# Editing an antibody against Cohnella FtsJ

Our target is the cell division protein FtsJ from Cohnella, or possibly one domain of it: MKNLFLDDKRVAPDGYVLVKSVRQCIEYLERNAVARLSLDYNLGKNKPKGYRVALYMVRRKKFPPHITIHSNSPRGRMKMYRLLARHKPKGVSLEIRPLPTPLK

Our starting binder is an antibody Fv, a pair of heavy-chain and light-chain variable domains: VH: QVQLQESGPGLVKPSETLSLTCTVSGGSISGAEWSWIRQPPGKGLEWIGYIYYDGSSDYNPSLRSRVTISVDTSKNQFSLKLSSVTAADTAVYYCARYSLALHEDGTIQFIWGQGTMVTVSS VL: DIQMTQSPSSLSASVGDRVTITCQASQDIDIIVNWYQQKPGKAPKLLIYDDSSSATGVPSRFSGSGSGTDFTFTISSLQPEDIATYYCQQLLVGSDTFGLGTKVDIK

The two are predicted to dock like this:
């Protein structure tokens, strides 16, 4: 399984695959088993927000076991957190952190 | 450009099954949610349900016991069956495409068919 | 299940007027809202998606705002071609519910 990091600007932490857009993130989730997913909210001017990846997971009922929201946008991260927290299965971890812990 | 066209009988007798097909052209059925929405004459829009291209589906709770939506990827089509119809099911029926993934620049998220009128009458 | 209460059901306004349409969700379950314009005999046209984002080619006089349970659609300066029925739609798993619509006419 892979670890996935959605961010248009930051370098992905060690052990994570970087995707820079909602489309790339969703396509990766469709094609790969993902163990850890870390989401940003703002992905560039006039670009879809990371919230759409959270909506994708809820609508498809398809959740990585470990989800981190690493956005600095207070309203954006809380919108994603509330959506995921309300709809995620038991056993899926969800947290807000500035960055996920690097993998060894 | 993706285009959607509804087809099926315009007249259905009460208690029978309403059956419609949406033919998708100009694009693949993959990667999207495929919806049915209806509108009774002079009234508002009512979501019926959708099917994702992998066959998973979700339905309006008020219609769920009577609705089946299916997809045929080999024909690039999806379909609606609504059982045990009454006059209350008379409406224009629309098929539509909803994509979460494919339009990152804020372009059109929903593509609608033209709609087809279905009348339930003796 | 979530219900969307759209108001008003109809309105008449003069060209140039500011028009405001609201939708209220029955529960705060972190929905997002789209707004559509429908003219007689035609399929709905998406104007606003994800609460406040304009669809491609939509005039700037159309806008959306809101969060939680309260969502607003605004036409900043009503034009004759804006005569239509407008619908909100919430998007969530298991219930993509439309409001009942608002018919907008010119005085």
């Amino acid at each position: 399984m892979k670890n996935l990091f959605l961010d248009d600007k930051r370098v992905a932490p060690d052990g994570y695959v970087l995707v820079k857009s909602v489309r790339q993130c969703i396509e990766y989730l469709e094609r790969n088993a993902v163990a850890r997913l870390s989401l940003d909210y703002n992905l560039g001017k006039n670009k879809p927000k990371g919230y759409r990846v959270a909506l994708y997971m809820v609508r498809r009922k398809k959740f990585p076991p470990h989800i981190t929201i690493h956005s600095n946008s207070p309203r954006g991260r809380m919108k994603m957190y509330r959506l995921l927290a309300r709809h995620k299965p038991k056993g899926v971890s969800l947290e807000i952190r500035p960055l996920p812990t690097p993998l060894k | 450009q993706v285009q959607l066209q509804e087809s099926g009988p315009g007249l259905v007798k009460p208690s029978e099954t309403l059956s419609l097909t949406c033919t998708v052209s100009g694009g693949s059925i993959s990667g999207a949610e495929w919806s049915w929405i209806r509108q009774p004459p002079g009234k508002g829009l009512e979501w019926i349900g959708y099917i994702y291209y992998d066959g998973s589906s979700d339905y309006n709770p008020s219609l769920r016991s009577r609705v089946t939506i299916s997809v045929d990827t080999s024909k690039n089509q999806f379909s609606l069956k609504l059982s045990s119809v009454t006059a209350a099911d008379t409406a224009v029926y629309y098929c539509a495409r909803y994509s979460l993934a494919l339009h990152e620049d804020g372009t059109i998220q929903f593509i609608w068919g033209q709609g087809t009128m279905v009348t339930v009458s003796s | 299940d979530i219900q969307m209460t759209q108001s008003p059901s109809s309105l008449s306004a003069s060209v140039g007027d500011r028009v405001t349409i609201t939708c209220q969700a029955s529960q705060d379950i972190d929905i997002i809202v789209n707004w559509y314009q429908q003219k007689p005999g035609k399929a709905p046209k998406l104007l606003i998606y994800d609460d406040s984002s304009s669809a491609t080619g939509v005039p700037s006089r159309f806008s959306g705002s809101g969060s939680g349970t309260d969502f607003t659609f605004t036409i900043s300066s009503l034009q004759p071609e804006d005569i239509a029925t407008y619908y909100c739609q919430q998007l969530l798993v298991g219930s993509d519910t439309f409001g009942l619509g608002t018919k907008v006419d010119i005085k």

The site is largely helical and rich in positive charge. The target presents R52, R59, R60, K79, R82 and R86, alongside less polar surface from I26, Y51, L55, Y56 and L83. All structures and binding outcomes here are computed, and none has been checked by experiment.

A script chooses the edits, and we compare each candidate with the parent, the best design so far. Antibody residues are numbered sequentially along each chain.

## Heavy-chain L100E + D105T

We begin in CDR-H3. Heavy-chain L100 rests against the target's L55, Y56 and R59, and its backbone hydrogen-bonds to R52. Heavy-chain D105 has no lasting contact.

In the model, L100E + D105T appears to compromise binding. The glutamate only grazes the target, while the threonine's backbone reaches the target's K47. Even on a positive surface, a charge is probably a poor substitute for a well-seated leucine, though we cannot separate the edits.

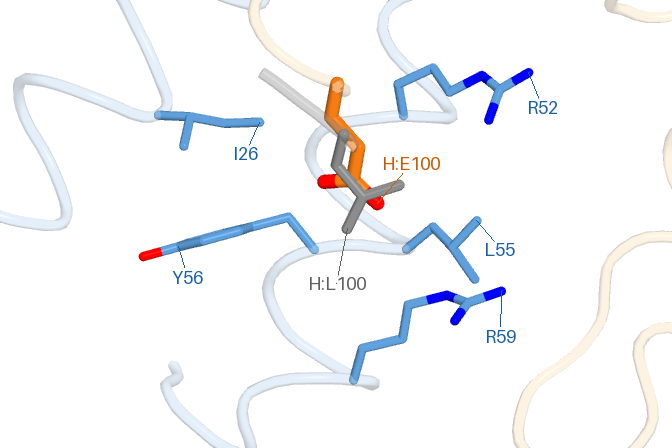
Heavy-chain L100E near the target's I26, R52, L55, Y56 and R59, with the old side chain gray, the new one orange and target residues blue. The close-ups each come from a single predicted structure, whose polar contacts are dashed; the text follows the consensus of the predictions, so the two can differ.

## Light-chain I29S

Light-chain I29, in CDR-L1, leans on the target's R86.

The predicted affinity with I29S roughly equals the parent's. Serine hardly reaches R86, so that packing seems to contribute little. We keep the parent.

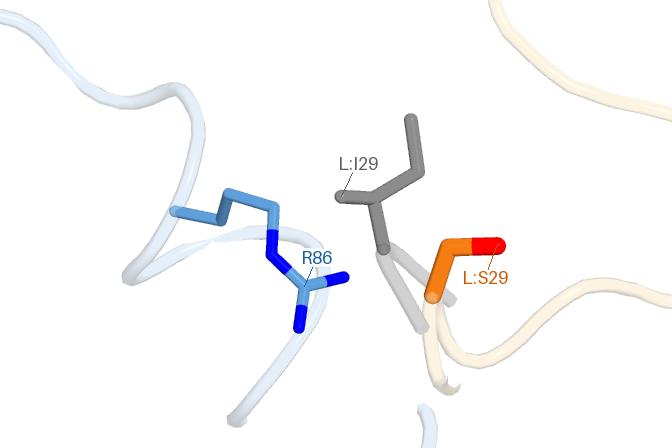
Light-chain I29S beside the target's R86.

## Heavy-chain Y50R + light-chain D96N

Both positions face the target's R59. Heavy-chain Y50, in CDR-H2, lies against it, and light-chain D96, in CDR-L3, forms a salt bridge with it.

On this prediction, Y50R + D96N would make binding weaker. The model cannot place the candidate reliably. Together the edits remove a negative charge and add a positive one beside an arginine, which plausibly creates repulsion.

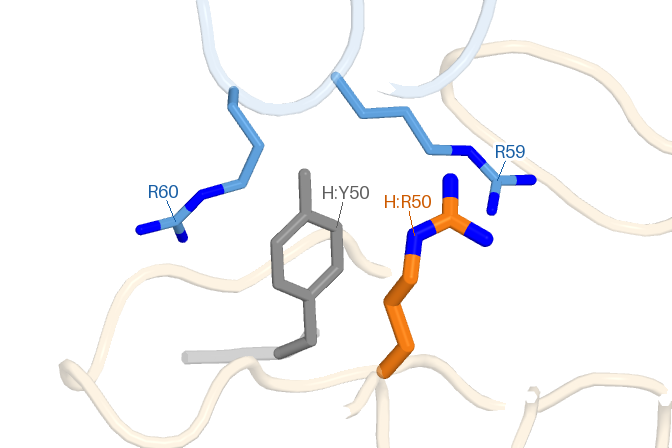
Heavy-chain Y50R with the target's R59 and R60.

## Light-chain D30P

Light-chain D30, in CDR-L1, forms salt bridges with the target's R82 and R86, packs against R82 and L83, and hydrogen-bonds to Y51 through its backbone.

Against the parent, D30P is predicted to win on binding. Proline gives up the salt bridges but keeps the bond to Y51, and sits against K79, R82 and L83. The backbone bond from light-chain D28 moves from the target's R86 to R82. Exposed salt bridges compete with water, so a snug ring that steadies the loop may be worth more. We carry D30P forward.

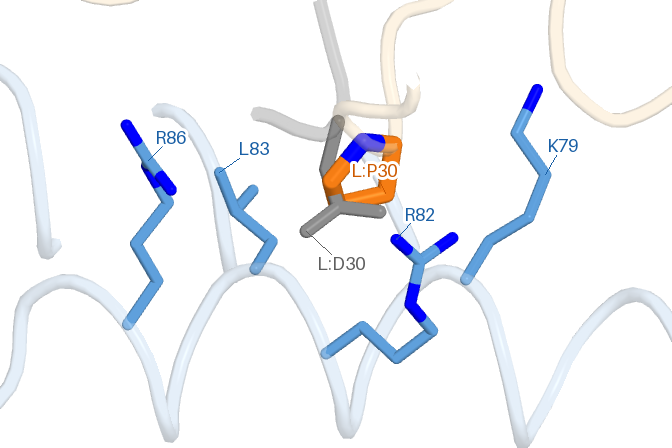
Light-chain D30P among the target's K79, R82, L83 and R86.

## Light-chain Y49P

Light-chain Y49 is a framework residue just before CDR-L2, and it only brushes the target's N46 and P48.

The computed verdict on Y49P is a probable impairment. Proline makes no lasting contact, and its neighbors change partners: light-chain D50 loses the target's R52, and light-chain D51 trades K79 for R52. Proline restricts the backbone and lacks an amide hydrogen, so here it may distort the adjoining loop. The parent stays.

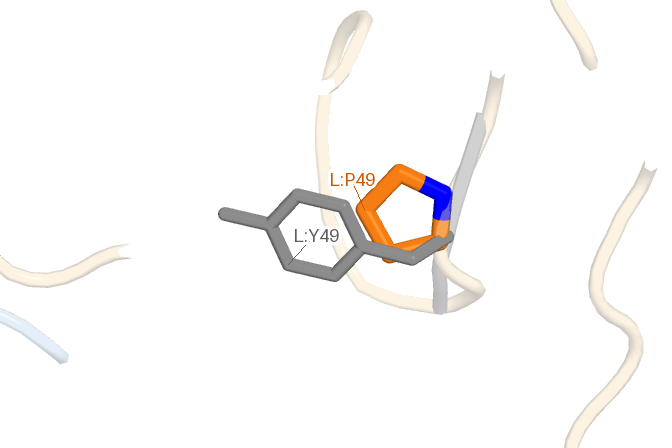
Light-chain Y49P, with the old binder laid onto the new pose and no target residue near enough to draw.

## Heavy-chain E33Q

Heavy-chain E33, in CDR-H1, forms a salt bridge with the target's R59.

In the model, E33Q appears to weaken binding. Glutamine still hydrogen-bonds to R59, but heavy-chain Y52 and S56 lose their bonds to the target's E30 and R60. Since the two side chains have nearly the same shape, the charge is probably what matters.

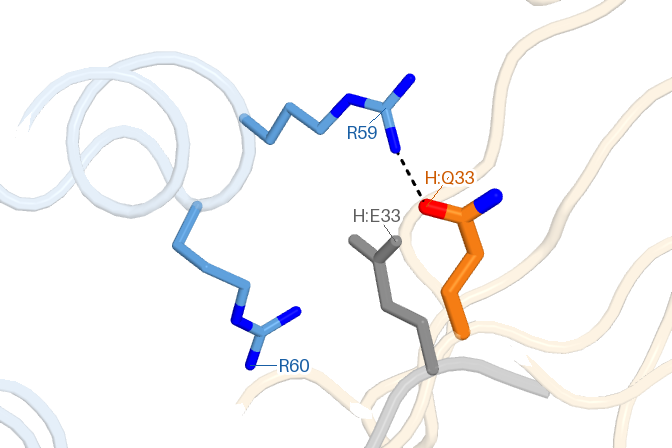
Heavy-chain E33Q facing the target's R59 and R60.

## Heavy-chain Y52F + Y53R

In CDR-H2, heavy-chain Y52 hydrogen-bonds to the target's E30 and lies against E30 and R60. Heavy-chain Y53 now only skims E30.

The predicted affinity with Y52F + Y53R exceeds the parent's. Phenylalanine settles against Y56, R59 and R60, the arginine finds no steady partner, and heavy-chain S56 loses its bond to R60. Dropping the hydroxyl may free the ring to find a better seat, but neither edit is tested alone. Both go forward.

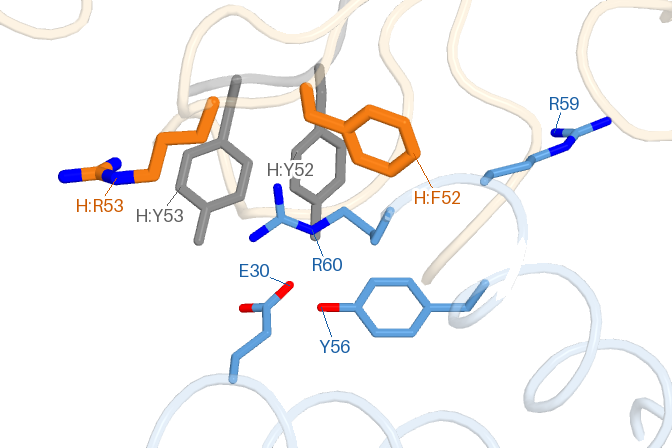
Heavy-chain Y52F + Y53R with the target's E30, Y56, R59 and R60.

## Light-chain P30Y + D50E

Light-chain P30 nestles against the target's K79, R82 and L83, with its backbone bonded to Y51. Light-chain D50, in CDR-L2, packs and forms a salt bridge with R52, and bonds to the backbone of K49.

On this prediction, P30Y + D50E would make binding weaker. The pose shifts. Tyrosine keeps only Y51 and K79, glutamate keeps only the salt bridge, and light-chain D28 lets go of the target's R82. Either larger side chain could be pushing the light chain out of place.

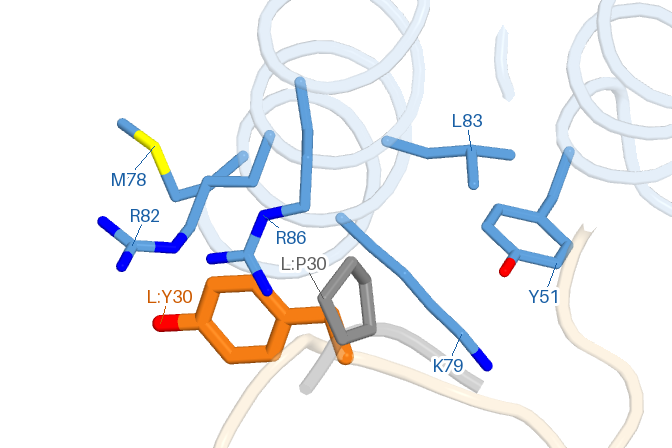
Light-chain P30Y near the target's Y51, M78, K79, R82, L83 and R86.

## Heavy-chain Y50W + G106N

Heavy-chain Y50 both packs against and hydrogen-bonds to the target's R59 in this parent. Heavy-chain G106, in CDR-H3, has no regular contact.

Against the parent, Y50W + G106N is predicted to lose by a wide margin. Tryptophan stays against R59 without the hydrogen bond, and asparagine merely brushes the target. Heavy-chain F52 loses R59, and light-chain P30 loses Y51 and K79. The larger ring may crowd its neighbors, or the loop may need glycine's flexibility.

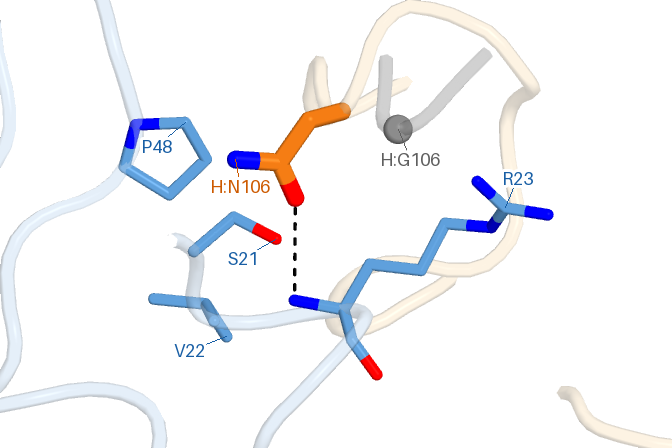
Heavy-chain G106N near the target's S21, V22, R23 and P48.

## Light-chain Y49N + D50W

Light-chain Y49 now rests on the target's K47 and P48 and bonds to the backbone of N46. Light-chain D50 holds the target's R52 and the backbone of K49.

The computed verdict on Y49N + D50W is a probable severe impairment. No dependable pose emerges, so we can only reason from chemistry: the pair removes an aromatic contact and replaces the acid beside R52 with a bulky, neutral ring.

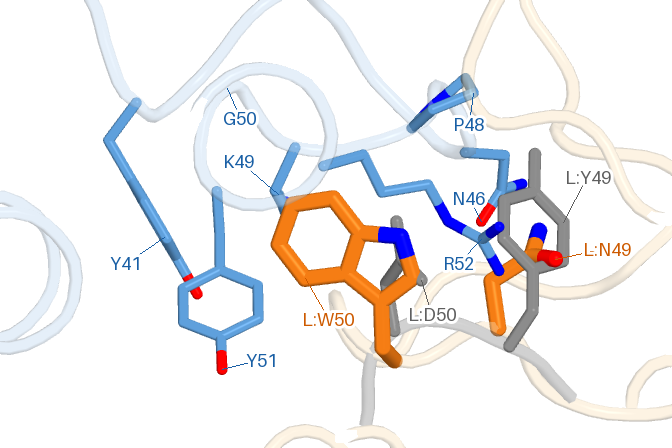
Light-chain Y49N + D50W laid onto the parent's pose, with the target's Y41, N46, P48, K49, G50, Y51 and R52.

## Heavy-chain I108T

Heavy-chain I108, in CDR-H3, sits against the target's P48 and R52.

In the model, I108T appears to be about neutral. Threonine loses that packing, but heavy-chain Q109 gains a hydrogen bond to R52, which may compensate. We keep isoleucine.

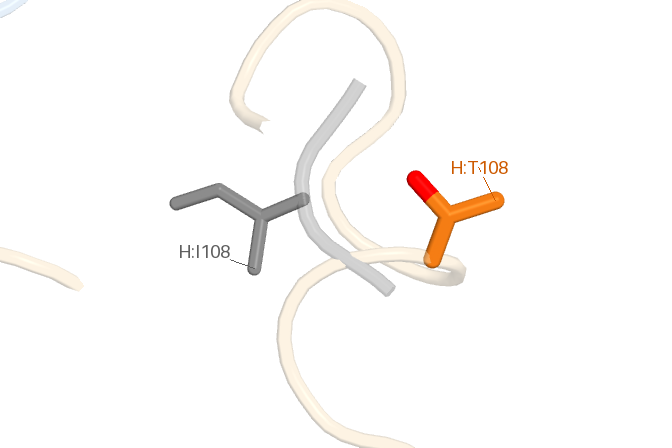
Heavy-chain I108T, with the old binder laid onto the new pose and no target residue close enough to show.

## Heavy-chain L100R + light-chain P30L

In this parent, heavy-chain L100 packs against the target's I26. Light-chain P30 still meets Y51, K79, R82 and L83.

The predicted affinity with L100R + P30L trails the parent's by a long way. The model finds no trustworthy placement. Arginine brings positive charge to an already positive face, and leucine gives up proline's backbone constraint, so either could be responsible.

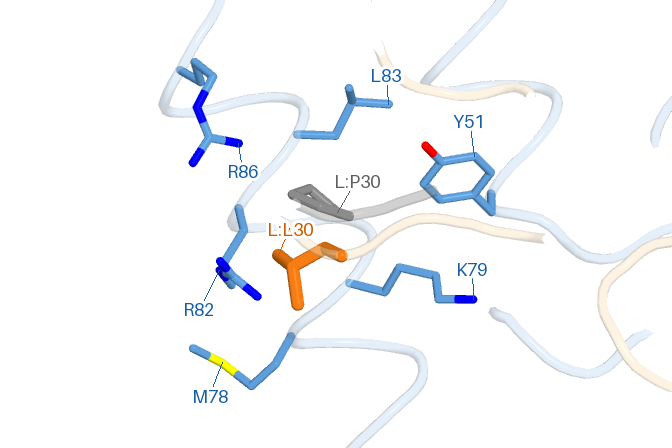
Light-chain P30L laid onto the parent's pose, with the target's Y51, M78, K79, R82, L83 and R86.

## Heavy-chain L102N

Heavy-chain L102, in CDR-H3, makes only glancing contact with the target's R23.

On this prediction, L102N would make binding stronger. Asparagine hydrogen-bonds to the backbone of R23 and rests against P48. Heavy-chain A101 gains packing with the target's R23 and light-chain L92 with L83, although light-chain V93 loses V58. A small amide probably anchors this loop better than an underused leucine. This candidate becomes the parent.

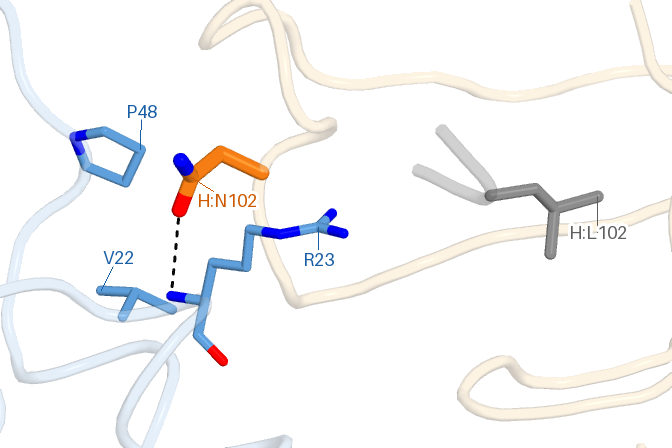
Heavy-chain L102N with the target's V22, R23 and P48, the old binder laid onto the new pose.

## Heavy-chain D54S

Heavy-chain D54, in CDR-H2, forms salt bridges with the target's R60 and K62.

Against the parent, D54S is predicted to lose on binding. Serine holds neither residue, and heavy-chain G31, Y50 and F52 also shed contacts. Gains around the target's P48 seem insufficient to compensate. The acid probably helps pin this side of the interface.

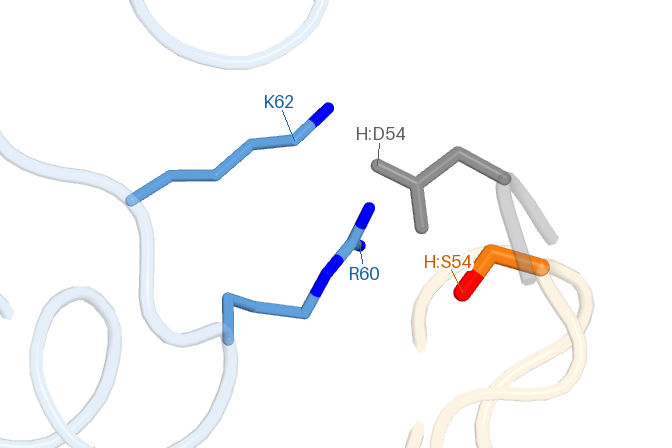
Heavy-chain D54S beside the target's R60 and K62.

## Heavy-chain I108Y

We return to heavy-chain I108, which in this parent packs against the target's R52.

The computed verdict on I108Y is a probable impairment. Tyrosine makes no lasting contact despite its size. Heavy-chain E104 gains a salt bridge with the target's K47, but heavy-chain G31 loses E30 and F52 loses Y56. The ring may fit poorly where isoleucine sits.

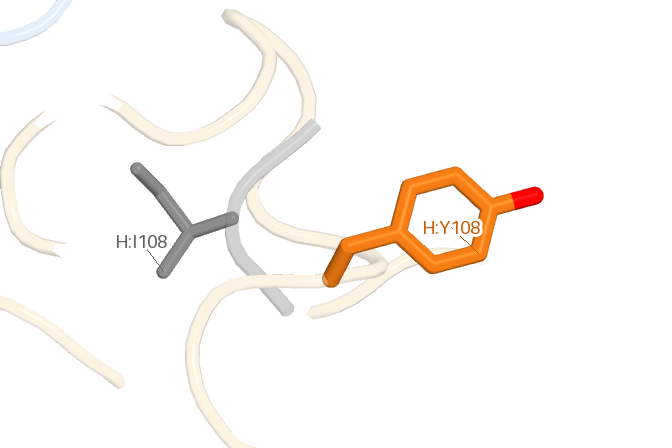
Heavy-chain I108Y, with the old binder laid onto the new pose and no target residue within drawing range.

## Heavy-chain I108V

Here the same isoleucine, lying against the target's R52, is shortened by one carbon.

In the model, I108V appears to compromise binding. Valine does not hold R52, and heavy-chain E104 and light-chain L92 lose their packing with the target's R23 and L83. Reach may matter here. Threonine is just as short and was predicted to tie, but it had a different parent and a possibly compensating hydrogen bond.

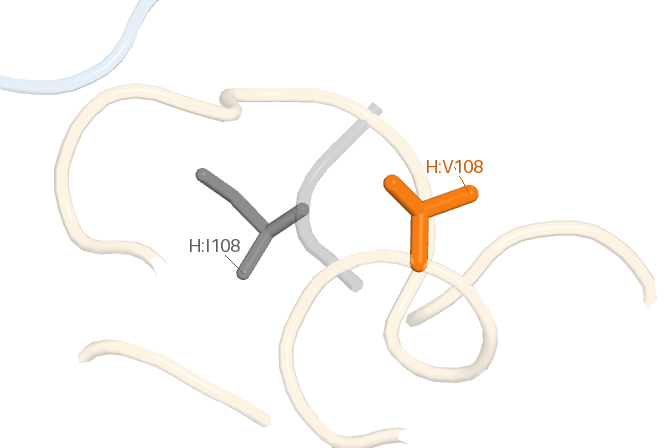
Heavy-chain I108V, with the old binder laid onto the new pose and no target residue near enough to appear.

## What this target wants

The best design carries light-chain D30P and heavy-chain Y52F + Y53R + L102N. Its modelled interface is confident, and it is predicted to bind far better than the start.

Its sequence is: VH: QVQLQESGPGLVKPSETLSLTCTVSGGSISGAEWSWIRQPPGKGLEWIGYIFRDGSSDYNPSLRSRVTISVDTSKNQFSLKLSSVTAADTAVYYCARYSLANHEDGTIQFIWGQGTMVTVSS VL: DIQMTQSPSSLSASVGDRVTITCQASQDIPIIVNWYQQKPGKAPKLLIYDDSSSATGVPSRFSGSGSGTDFTFTISSLQPEDIATYYCQQLLVGSDTFGLGTKVDIK

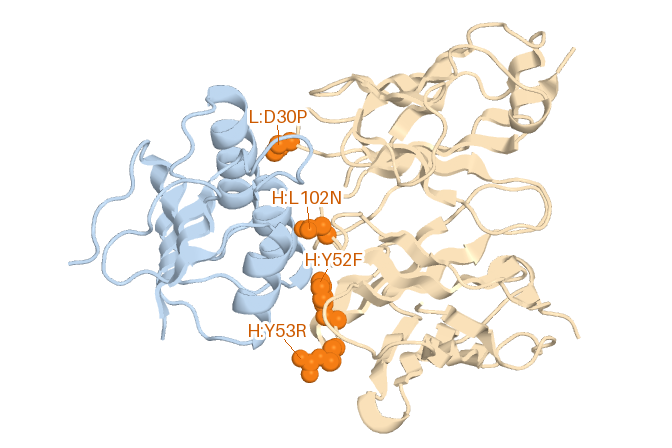
The whole final complex, with the target pale blue, the binder pale orange and side chains that differ from the start as orange spheres.

The predictions favor acids facing the target's basic residues. The clearest cases are heavy-chain E33 at R59 and heavy-chain D54 at R60 and K62. Light-chain D96 at R59 and D50 at R52 look useful too, though they change only in paired edits.

Among those charges, the predictions favor closely fitting side chains: light-chain P30 against K79, R82 and L83, heavy-chain I108 against R52, and the small polar heavy-chain N102 at the backbone of R23. Paired edits also support heavy-chain Y50 and F52 around R59, and heavy-chain L100 against L55 and Y56. Light-chain position 29 tolerates serine.

What they disfavor is proline at light-chain 49 and, in the pairs tried, charge at heavy-chain 100, arginine or tryptophan at heavy-chain 50, and larger residues at light-chain 30 and 50. Charge matching is a useful starting point on this target, but as D30P suggests, a good fit can outweigh it.